Student: The target is an ELMO domain-containing protein, with this sequence: MFFAQDKVFEEVFCICIQLLNKTWKEMRATQEDFDKVMQVVREQITRTLASKPTSLDVFRNKVNAMNYSEILKLRQTERMHQEETLAPPVLELRERLKPELMELIKQQRLNRLCDGTLFRKISSRRRQDKLWYCRLSPNHKVLHYGDVEERDDNPAIELLQEKIPVADIKALVTGKDCPHMKEKSTLKQNREVLDLAFSVLYDAEDYSLNFIAPTKYDFCLWTDGLNVLLGKELNSEQTKSELEILLSMEIKLRLLDLENIPIPDAAPPIPNAPSNYNFCYDYSHTEH

The starting minibinder is: MLSKSELIEILEEYVYYIMIPYIAYYKKKAEENGEDVEEVVHEAQLTVLKRSLEHLSFINKNE

A model of the two together, with the target as the first chain:
């Protein structure tokens, strides 16, 4: 027993009830989430007790500091380091699965490049920036691009008359190494623009196609996708994180005992990803 | 606003509890049809993971 007071159980029980109520609110839980909330609360208590608090006040302070967001961070960190605690047969399985999961990621990147992206030509003038669109052909052999006059999220490929054969691309460069970032301009001085800049260098006359990604997400998609086309390894933090999450999921699916699962009469549909996750926020506005 | 970590946990629950019957269905159909069960189950698992990657993509887009 870590606490020497006669009322330790009553005081710990009060702390745990207060923790439960706080965590319920932090998770924005409903009644159907009860088991999830209890799992989080149990984890908060277990991790705090593992630190061997020397008094009830130390226990209270530590458990309250370990809120729901901190639990999620710890779970993610431990997932990323889980291979250090795994049994050797599981570690061997993970290494065999990595190539196929990496291939899924590579194909997703190429599909997003085939969807294309609307880019801006950043100007120091106060007028609206000109828009242009770039997409990879479905056979992955040609980049198509062209100016567009409106925010067209899916211009017909015939309107994208400029072409660069993928085979002509010699290099991908990013940040300050891009030709459009080496010129004396206000663009070079903006850290956010530098973090979004990338260029493809192509053909014998050292031509370049220069990009400013609309978001960090698009920067990662395009640089990863272009690296796939160039036959280079993907080392972005987004790819590393996705690979680890997919590995965790695949191992769970392979270890699953399916013999006790009710088998449906027809194949269950696999829902498509939503266009956004704003619905995860809106349910908090409907509380009475 | 839910954090990236909260959305990933929701996705893992989706994979573990919602998509398991999908894999079980194709395992049983492969057994009934005399197909290579291991191969059919593997393709079903990859299909689930491909959809999971699309969910991760939308989570990362909203960051």
């Amino acid at each position: 027993m870590f606490f020497a007071q006669d009322k330790v159980f009553e005081e710990v029980f009060c702390i745990c009830i207060q923790l439960l109520n706080k965590t319920w609110k932090e998770m924005r839980a409903t009644q159907e989430d009860f088991d999830k909330v209890m799992q989080v609360v149990r984890e908060q208590i277990t991790r705090t007790l593992a630190s061997k608090p020397t008094s009830l006040d130390v226990f209270r302070n530590k458990v309250n500091a370990m809120n729901y967001s901190e639990i999620l961070k710890l779970r993610q960190t431990e997932r990323m380091h889980q291979e250090e605690t795994l049994a050797p047969p599981v570690l061997e399985l993970r290494e065999r699965l990595k190539p196929e999961l990496m291939e899924l990621i590579k194909q997703q990147r190429l599909n997003r490049l085939c969807d294309g992206t609307l880019f801006r030509k950043i100007s120091s003038r106060r007028r609206q920036d000109k828009l242009w669109y770039c997409r990879l052909s479905p056979n992955h052999k040609v980049l198509h691009y062209g100016d567009v006059e409106e925010r067209d999220d899916n211009p017909a490929i015939e309107l994208l008359q400029e072409k660069i054969p993928v085979a002509d691309i010699k290099a991908l460069v990013t940040g300050k190494d891009c030709p459009h970032m080496k010129e004396k301009s206000t663009l070079k001085q903006n850290r956010e623009v530098l973090d979004l800049a990338f260029s493809v260098l192509y053909d014998a006359e050292d031509y370049s196609l220069n990009f400013i990604a609309p978001t960090k997400y698009d920067f990662c998609l395009w640089t990863d996708g272009l690296n796939v086309l160039l036959g280079k390894e993907l080392n972005s933090e987004q790819t590393k994180s996705e690979l680890e999450i997919l590995l965790s999921m695949e191992i769970k699916l392979r270890l699953l005992d399916l013999e006790n699962i009710p088998i449906p009469d027809a194949a269950p549909p696999i829902p498509n990803a939503p266009s956004n996750y704003n619905f995860c926020y809106d349910y908090s506005h409907t509380e009475h | 606003m839910l954090s990236k970590s909260e959305l990933i946990e929701i996705l893992e629950e989706y994979v573990y509890y919602i998509m398991i019957p999908y894999i079980a269905y194709y395992k049983k159909k492969a057994e009934e049809n005399g197909e290579d069960v291991e191969e059919v189950v593997h393709e079903a698992q990859l299909t689930v993971l491909k959809r999971s990657l699309e969910h991760l993509s939308f989570i990362n887009k909203n960051e």

All structures and binding effects here are inferred by computation, not measured.

What happens with leucine in place of the binder's Glu13 and tyrosine in place of Leu49?

Tutor: This mutant is expected to hurt binding. Leu49, on the second helix, rests against the target's Leu246, Met249 and Glu250. Tyrosine keeps these neighbours, reaches Leu101 and Leu104, and hydrogen-bonds to Glu250, while the binder's new Leu13 meets target Arg42. However, binder His42 and Asn60 each lose a hydrogen bond, so the added bulk may disturb the fit. Neither mutation is kept.

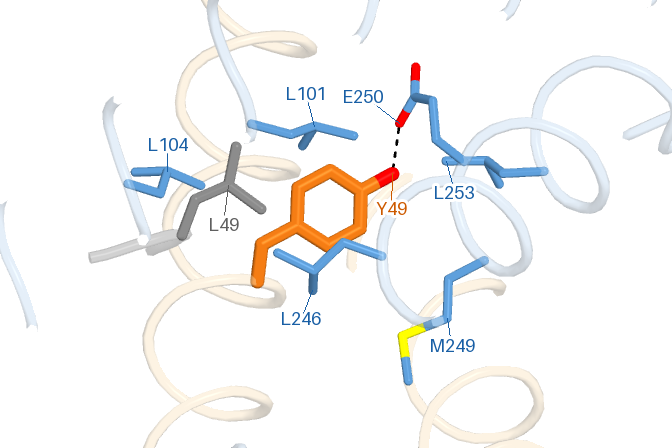
Tyrosine (orange) in place of Leu49 (gray), with target residues including Leu101, Leu104 and Glu250 in blue. Here and below, any dashes link polar atoms that lie close in one sampled model; the text counts only contacts that most of the models share.

Student: What about arginine in place of Lys50 and tyrosine in place of His55?

Tutor: These are expected to help greatly, and both enter the parent sequence, on which further mutants are built. Position 50 only grazes target Leu104 either way. His55 touches target Ala273 and hydrogen-bonds to Tyr277, whereas tyrosine bonds to the target's Asn272 backbone and lies against Pro274 and Phe279. The larger ring plausibly suits this proline-rich stretch, though its effect cannot be separated from the arginine's.

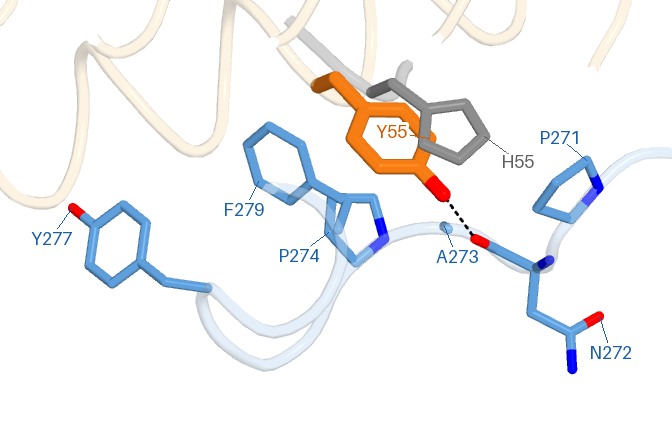
Tyrosine in place of His55, beside target Asn272, Pro274 and Phe279.

Student: And aspartate in place of Glu12, with tryptophan in place of Tyr55?

Tutor: That pair is expected to hurt, so the parent sequence stands. On the first helix, the shorter aspartate trades a salt bridge with target Arg79 for one with Lys252 and leaves Met249. Tryptophan spreads along the target's loop, moving its backbone hydrogen bond from Asn272 to Pro271. The contacts do not reveal which mutation is responsible.

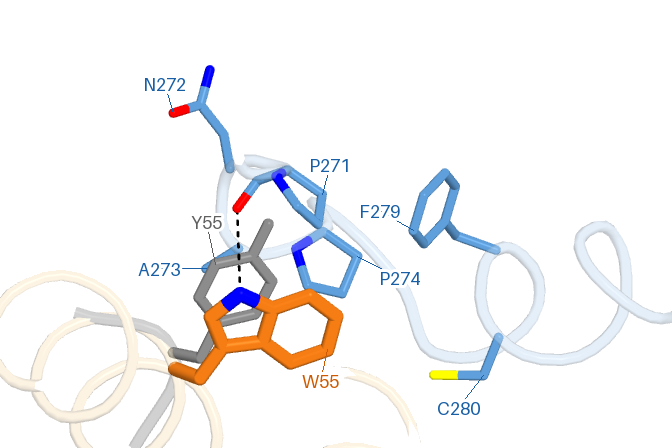
Tryptophan in place of Tyr55, with target Pro271, Asn272 and Phe279.

Student: How do proline in place of Ile18 and aspartate in place of Ser57 fare?

Tutor: They are expected to help a great deal, and both join the parent sequence. Ser57 hydrogen-bonds to target Gln108. Aspartate retains that bond, adds one to Tyr217 and forms a salt bridge with Arg112, suggesting that negative charge suits this patch. Proline gives up Ile18's contact with target Tyr283 and only brushes Pro271. It can bend a helix, which might explain why binder Lys4 now reaches target Glu83 and Glu244.

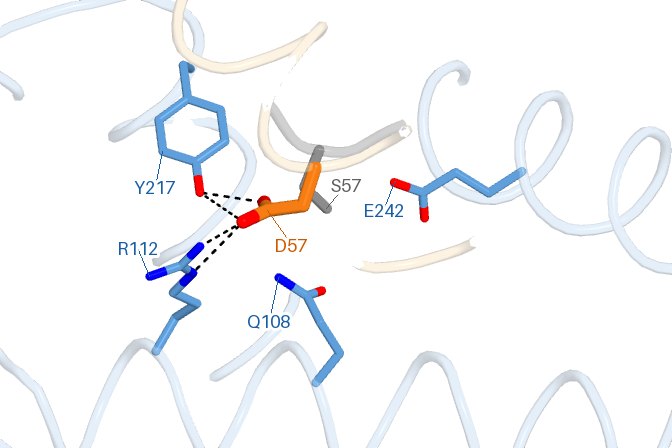
Aspartate in place of Ser57, among target Gln108, Arg112 and Tyr217.

Student: What of serine in place of Pro21 and methionine in place of Ser52?

Tutor: Little change is expected, and neither is adopted. Serine touches target Pro264 just as proline does. Methionine settles against target Met249, which Ser52 scarcely reaches, but binder Tyr55 loses its hydrogen bond, perhaps offsetting the extra packing.

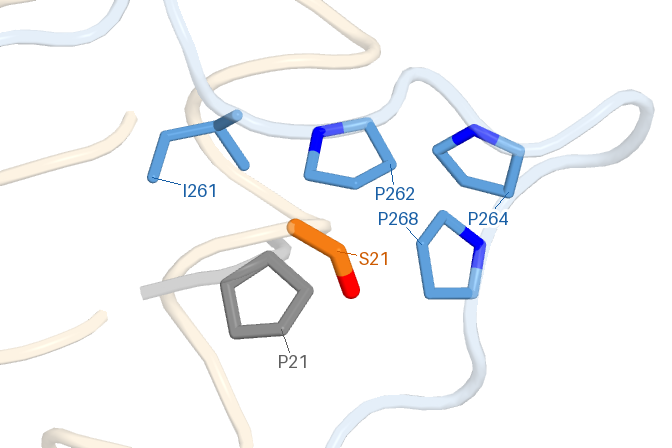
Serine in place of Pro21, near target Ile261 and Pro264.

Student: Suppose the binder has glutamine in place of Tyr16 and leucine in place of Phe58.

Tutor: The mutations are expected to hurt and are left behind. Tyr16 covers the target's Met249, Lys252 and Leu253, while glutamine holds only Leu253. Leucine at 58 keeps target Pro274, Asn276 and Phe279 but loses Ser275 and Tyr277. Both remove a broad aromatic surface, so either could be costly.

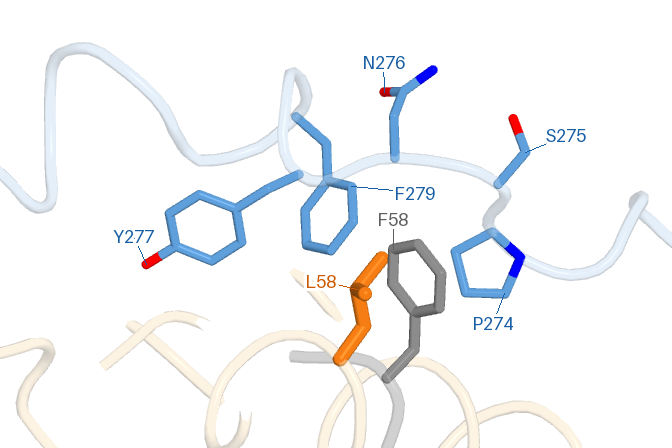
Leucine in place of Phe58, alongside target Pro274, Ser275 and Tyr277.

Student: What do glutamate in place of Ser5 and lysine in place of Gln45 do?

Tutor: They are expected neither to help nor to hurt, leaving the parent sequence as it is. Ser5 touches target Gln76 and hydrogen-bonds to Arg79, while glutamate finds no lasting partner. Lysine reproduces Gln45's hydrogen bond to the target's Leu253 backbone, as both side chains can act as donors.

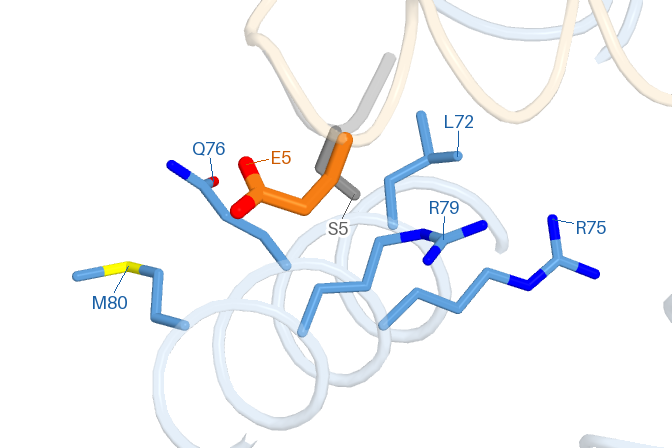
Glutamate in place of Ser5, with target Gln76 and Arg79.

Student: And isoleucine in place of Pro18, with threonine in place of Asn60?

Tutor: This mutant is expected to hurt severely and is dropped. Asn60 sits against target Tyr217 and Gln238 and hydrogen-bonds to Glu242, but threonine retains only Gln238. Either residue at 18 hardly touches target Pro271, yet the binder's Lys4 salt bridges, which arrived alongside proline, disappear. Proline may therefore act indirectly by positioning the first helix, although threonine could also account for the decline.

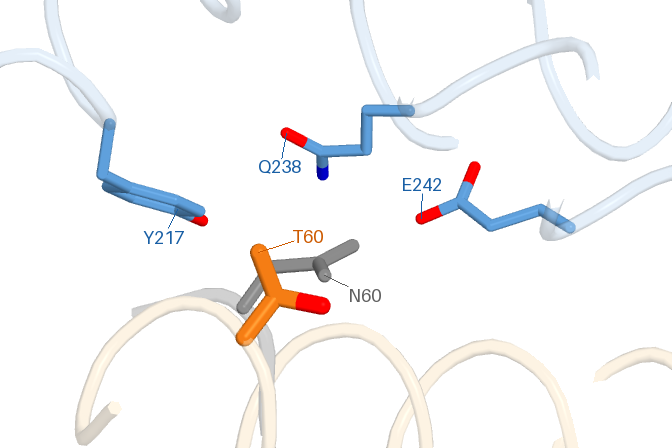
Threonine in place of Asn60, facing target Tyr217, Gln238 and Glu242.

Student: What if glutamate in place of Ser5 comes with serine in place of Pro21?

Tutor: The expected effect is neutral, and neither is kept. Glutamate only skims target Gln76 and Met80, binder Glu9 loses its salt bridge to target Arg75, and serine at 21 still meets target Pro264. Both mutations again appear tolerated.

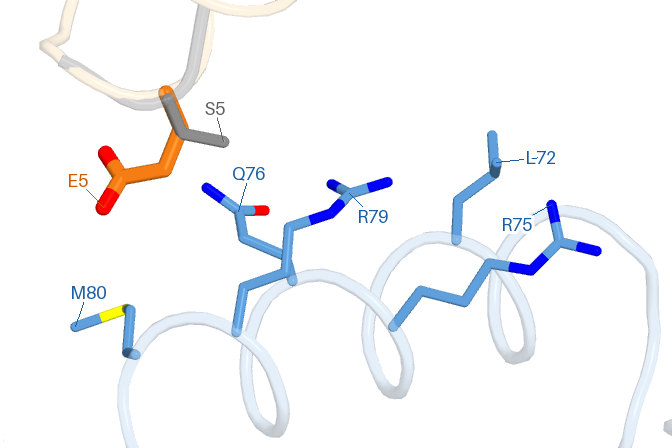
Glutamate in place of Ser5, near target Arg75, Gln76 and Met80.

Student: And glutamate in place of Ser5 with arginine in place of Asn60?

Tutor: Predicted binding stays about level, so the parent sequence holds. Glutamate touches target Gln76 without serine's bond to Arg79. Arginine preserves the packing against target Tyr217 and Gln238 and makes a salt bridge with Glu242, but repulsion from the target's nearby Arg109 may cancel any benefit.

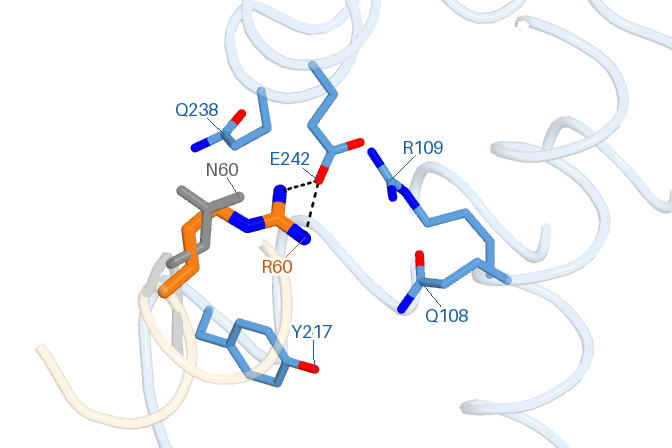
Arginine in place of Asn60, with target Arg109, Tyr217 and Glu242.

Student: How about aspartate in place of Glu12 and glutamine in place of Asn60?

Tutor: No real difference is expected, and neither carries forward. Aspartate keeps the salt bridge to target Lys252 but loses Arg79. Glutamine stays against target Tyr217 and Gln238 without bonding to Glu242. That bond thus looks dispensable, and the Tyr217 contact that threonine lacks may matter more.

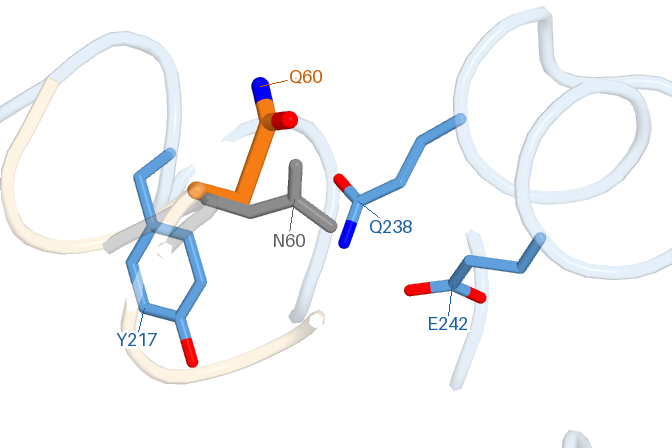
Glutamine in place of Asn60, beside target Tyr217, Gln238 and Glu242.

Student: What comes of arginine in place of Lys27 and tryptophan in place of Phe58?

Tutor: This mutant is expected to roughly match the parent sequence, which stays. Arginine leans more firmly on target Leu258 and gains a salt bridge with Glu259, while tryptophan keeps phenylalanine's target contacts except Tyr277. Surface salt bridges compete with water, so this one may add little.

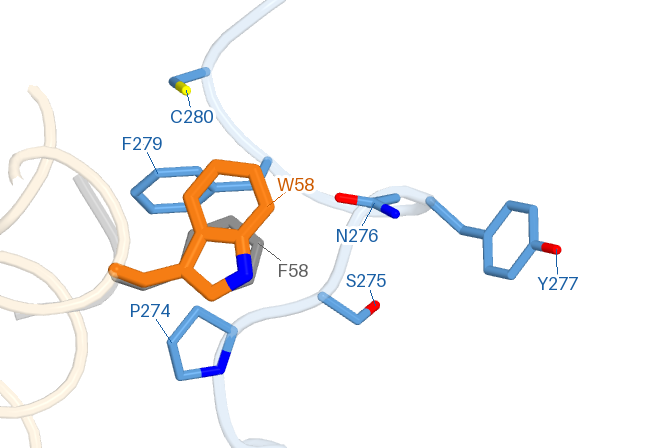
Tryptophan in place of Phe58, by target Pro274, Tyr277 and Phe279.

Student: And aspartate in place of Glu12 together with arginine in place of Asn60?

Tutor: The pair is expected to be neutral and is not retained. Aspartate again pairs only with target Lys252, and arginine bridges to target Glu242 while approaching Arg109. The repeated tolerance of aspartate hints that tryptophan at 55 is the liability in the earlier mutant, though the parent sequence differs there.

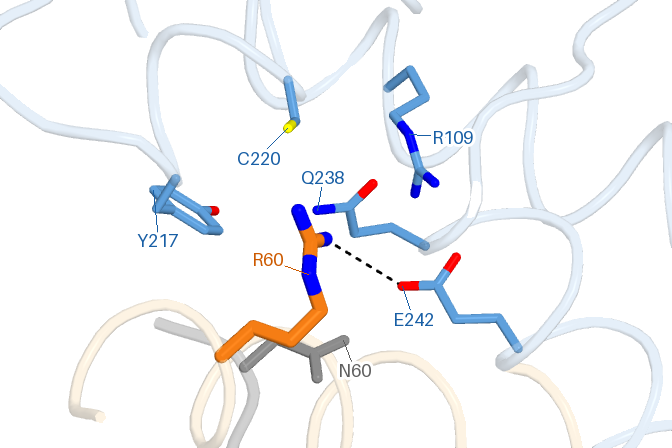
Arginine in place of Asn60, among target Arg109, Gln238 and Glu242.

Student: What about tyrosine in place of Arg51, also with arginine in place of Asn60?

Tutor: Expected binding hardly moves, and the parent sequence remains. Arg51 hydrogen-bonds to the target's backbone at Pro271 and Asn272, whereas tyrosine rests on Ile270 instead. Arginine at 60 behaves as before. Binder Glu54 gains a salt bridge with target Arg112, possibly compensating for the lost bonds.

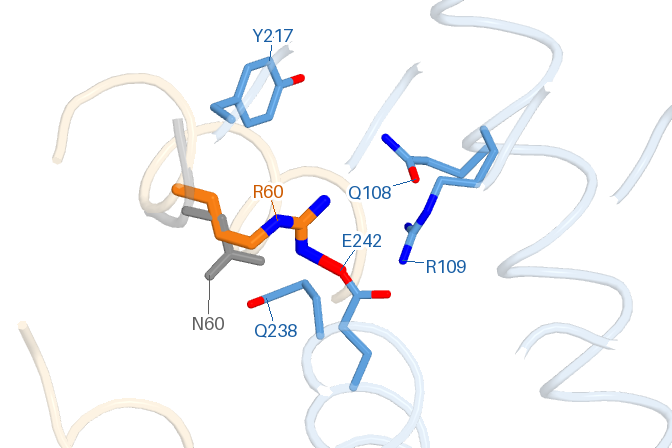
Arginine in place of Asn60, near target Gln108, Arg109 and Glu242.

Student: How does the binder take aspartate in place of Leu11 and tryptophan in place of Ile59?

Tutor: Together they are expected to hurt, so both are discarded. Leu11 lies against target Met249, which aspartate barely reaches. Ile59 fits against target Phe279 and Cys280, while tryptophan makes no stable contact. A charge beside a nonpolar surface, an oversized ring, or both could explain the loss.

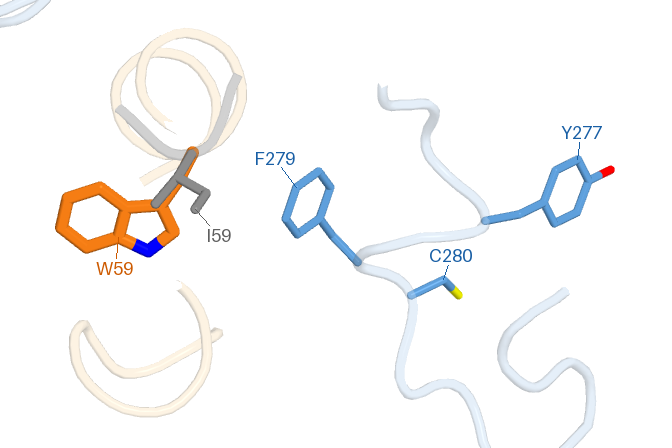
Tryptophan in place of Ile59, with target Tyr277, Phe279 and Cys280.

Student: And glutamine in place of Glu9, with isoleucine in place of Phe58?

Tutor: These are expected to make little difference and are not kept. Glutamine leaves the target's Arg75 and Arg79 for Tyr283, giving up a salt bridge. Isoleucine holds target Pro274, Asn276, Phe279 and, unlike leucine, Tyr277. A ring at 58 therefore seems optional, which casts some suspicion on losing Tyr16 in the earlier pair.

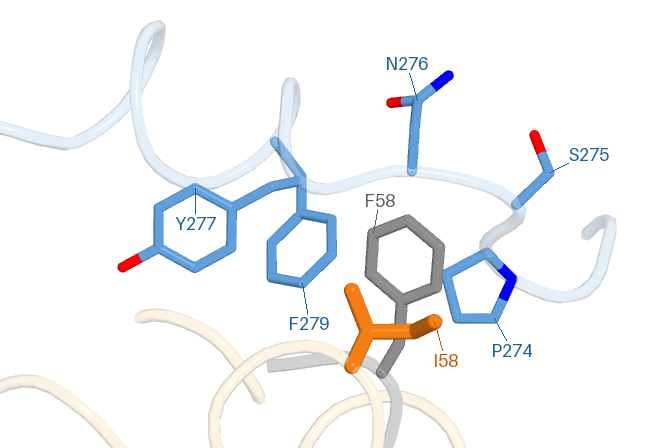
Isoleucine in place of Phe58, alongside target Pro274, Tyr277 and Phe279.

Student: Which design comes out best overall?

Tutor: The one carrying Pro18, Arg50, Tyr55 and Asp57. It has a confidently modelled interface and is predicted to bind far better than the start. Its sequence is: MLSKSELIEILEEYVYYPMIPYIAYYKKKAEENGEDVEEVVHEAQLTVLRRSLEYLDFINKNE

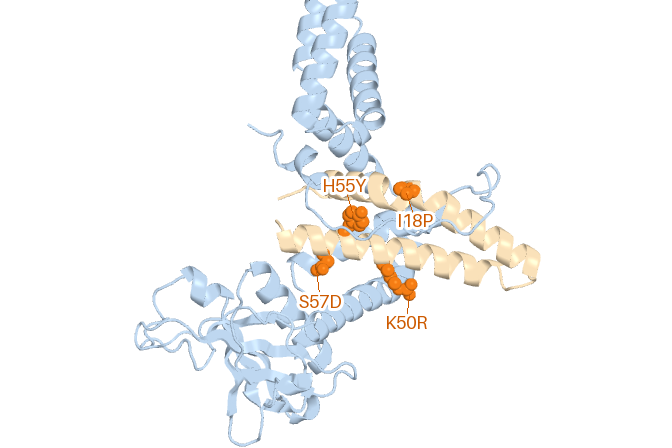
The final complex, with the target pale blue, the binder pale orange and side chains that differ from the start as orange spheres.

Student: So what does this target want from a binder?

Tutor: The predictions favor nonpolar or aromatic side chains at binder positions 11, 16 and 49, around target Met249 and Leu253. They also favor tyrosine at 55, a hydrophobic residue at 58 and isoleucine at 59, along the target's stretch from Asn272 to Cys280. Aspartate at 57 complements target Arg112, proline at 18 may position the first helix, and position 60 accepts polar side chains that reach target Tyr217. Since the mutations come in pairs, these individual preferences remain inferences.

Binder positions 5, 9, 21, 27, 45, 51 and 52 look more forgiving. The predictions argue against bulkier rings at 49, 55 and 59, negative charge at 11, removing the ring at 16, and giving up Pro18 while placing threonine at 60.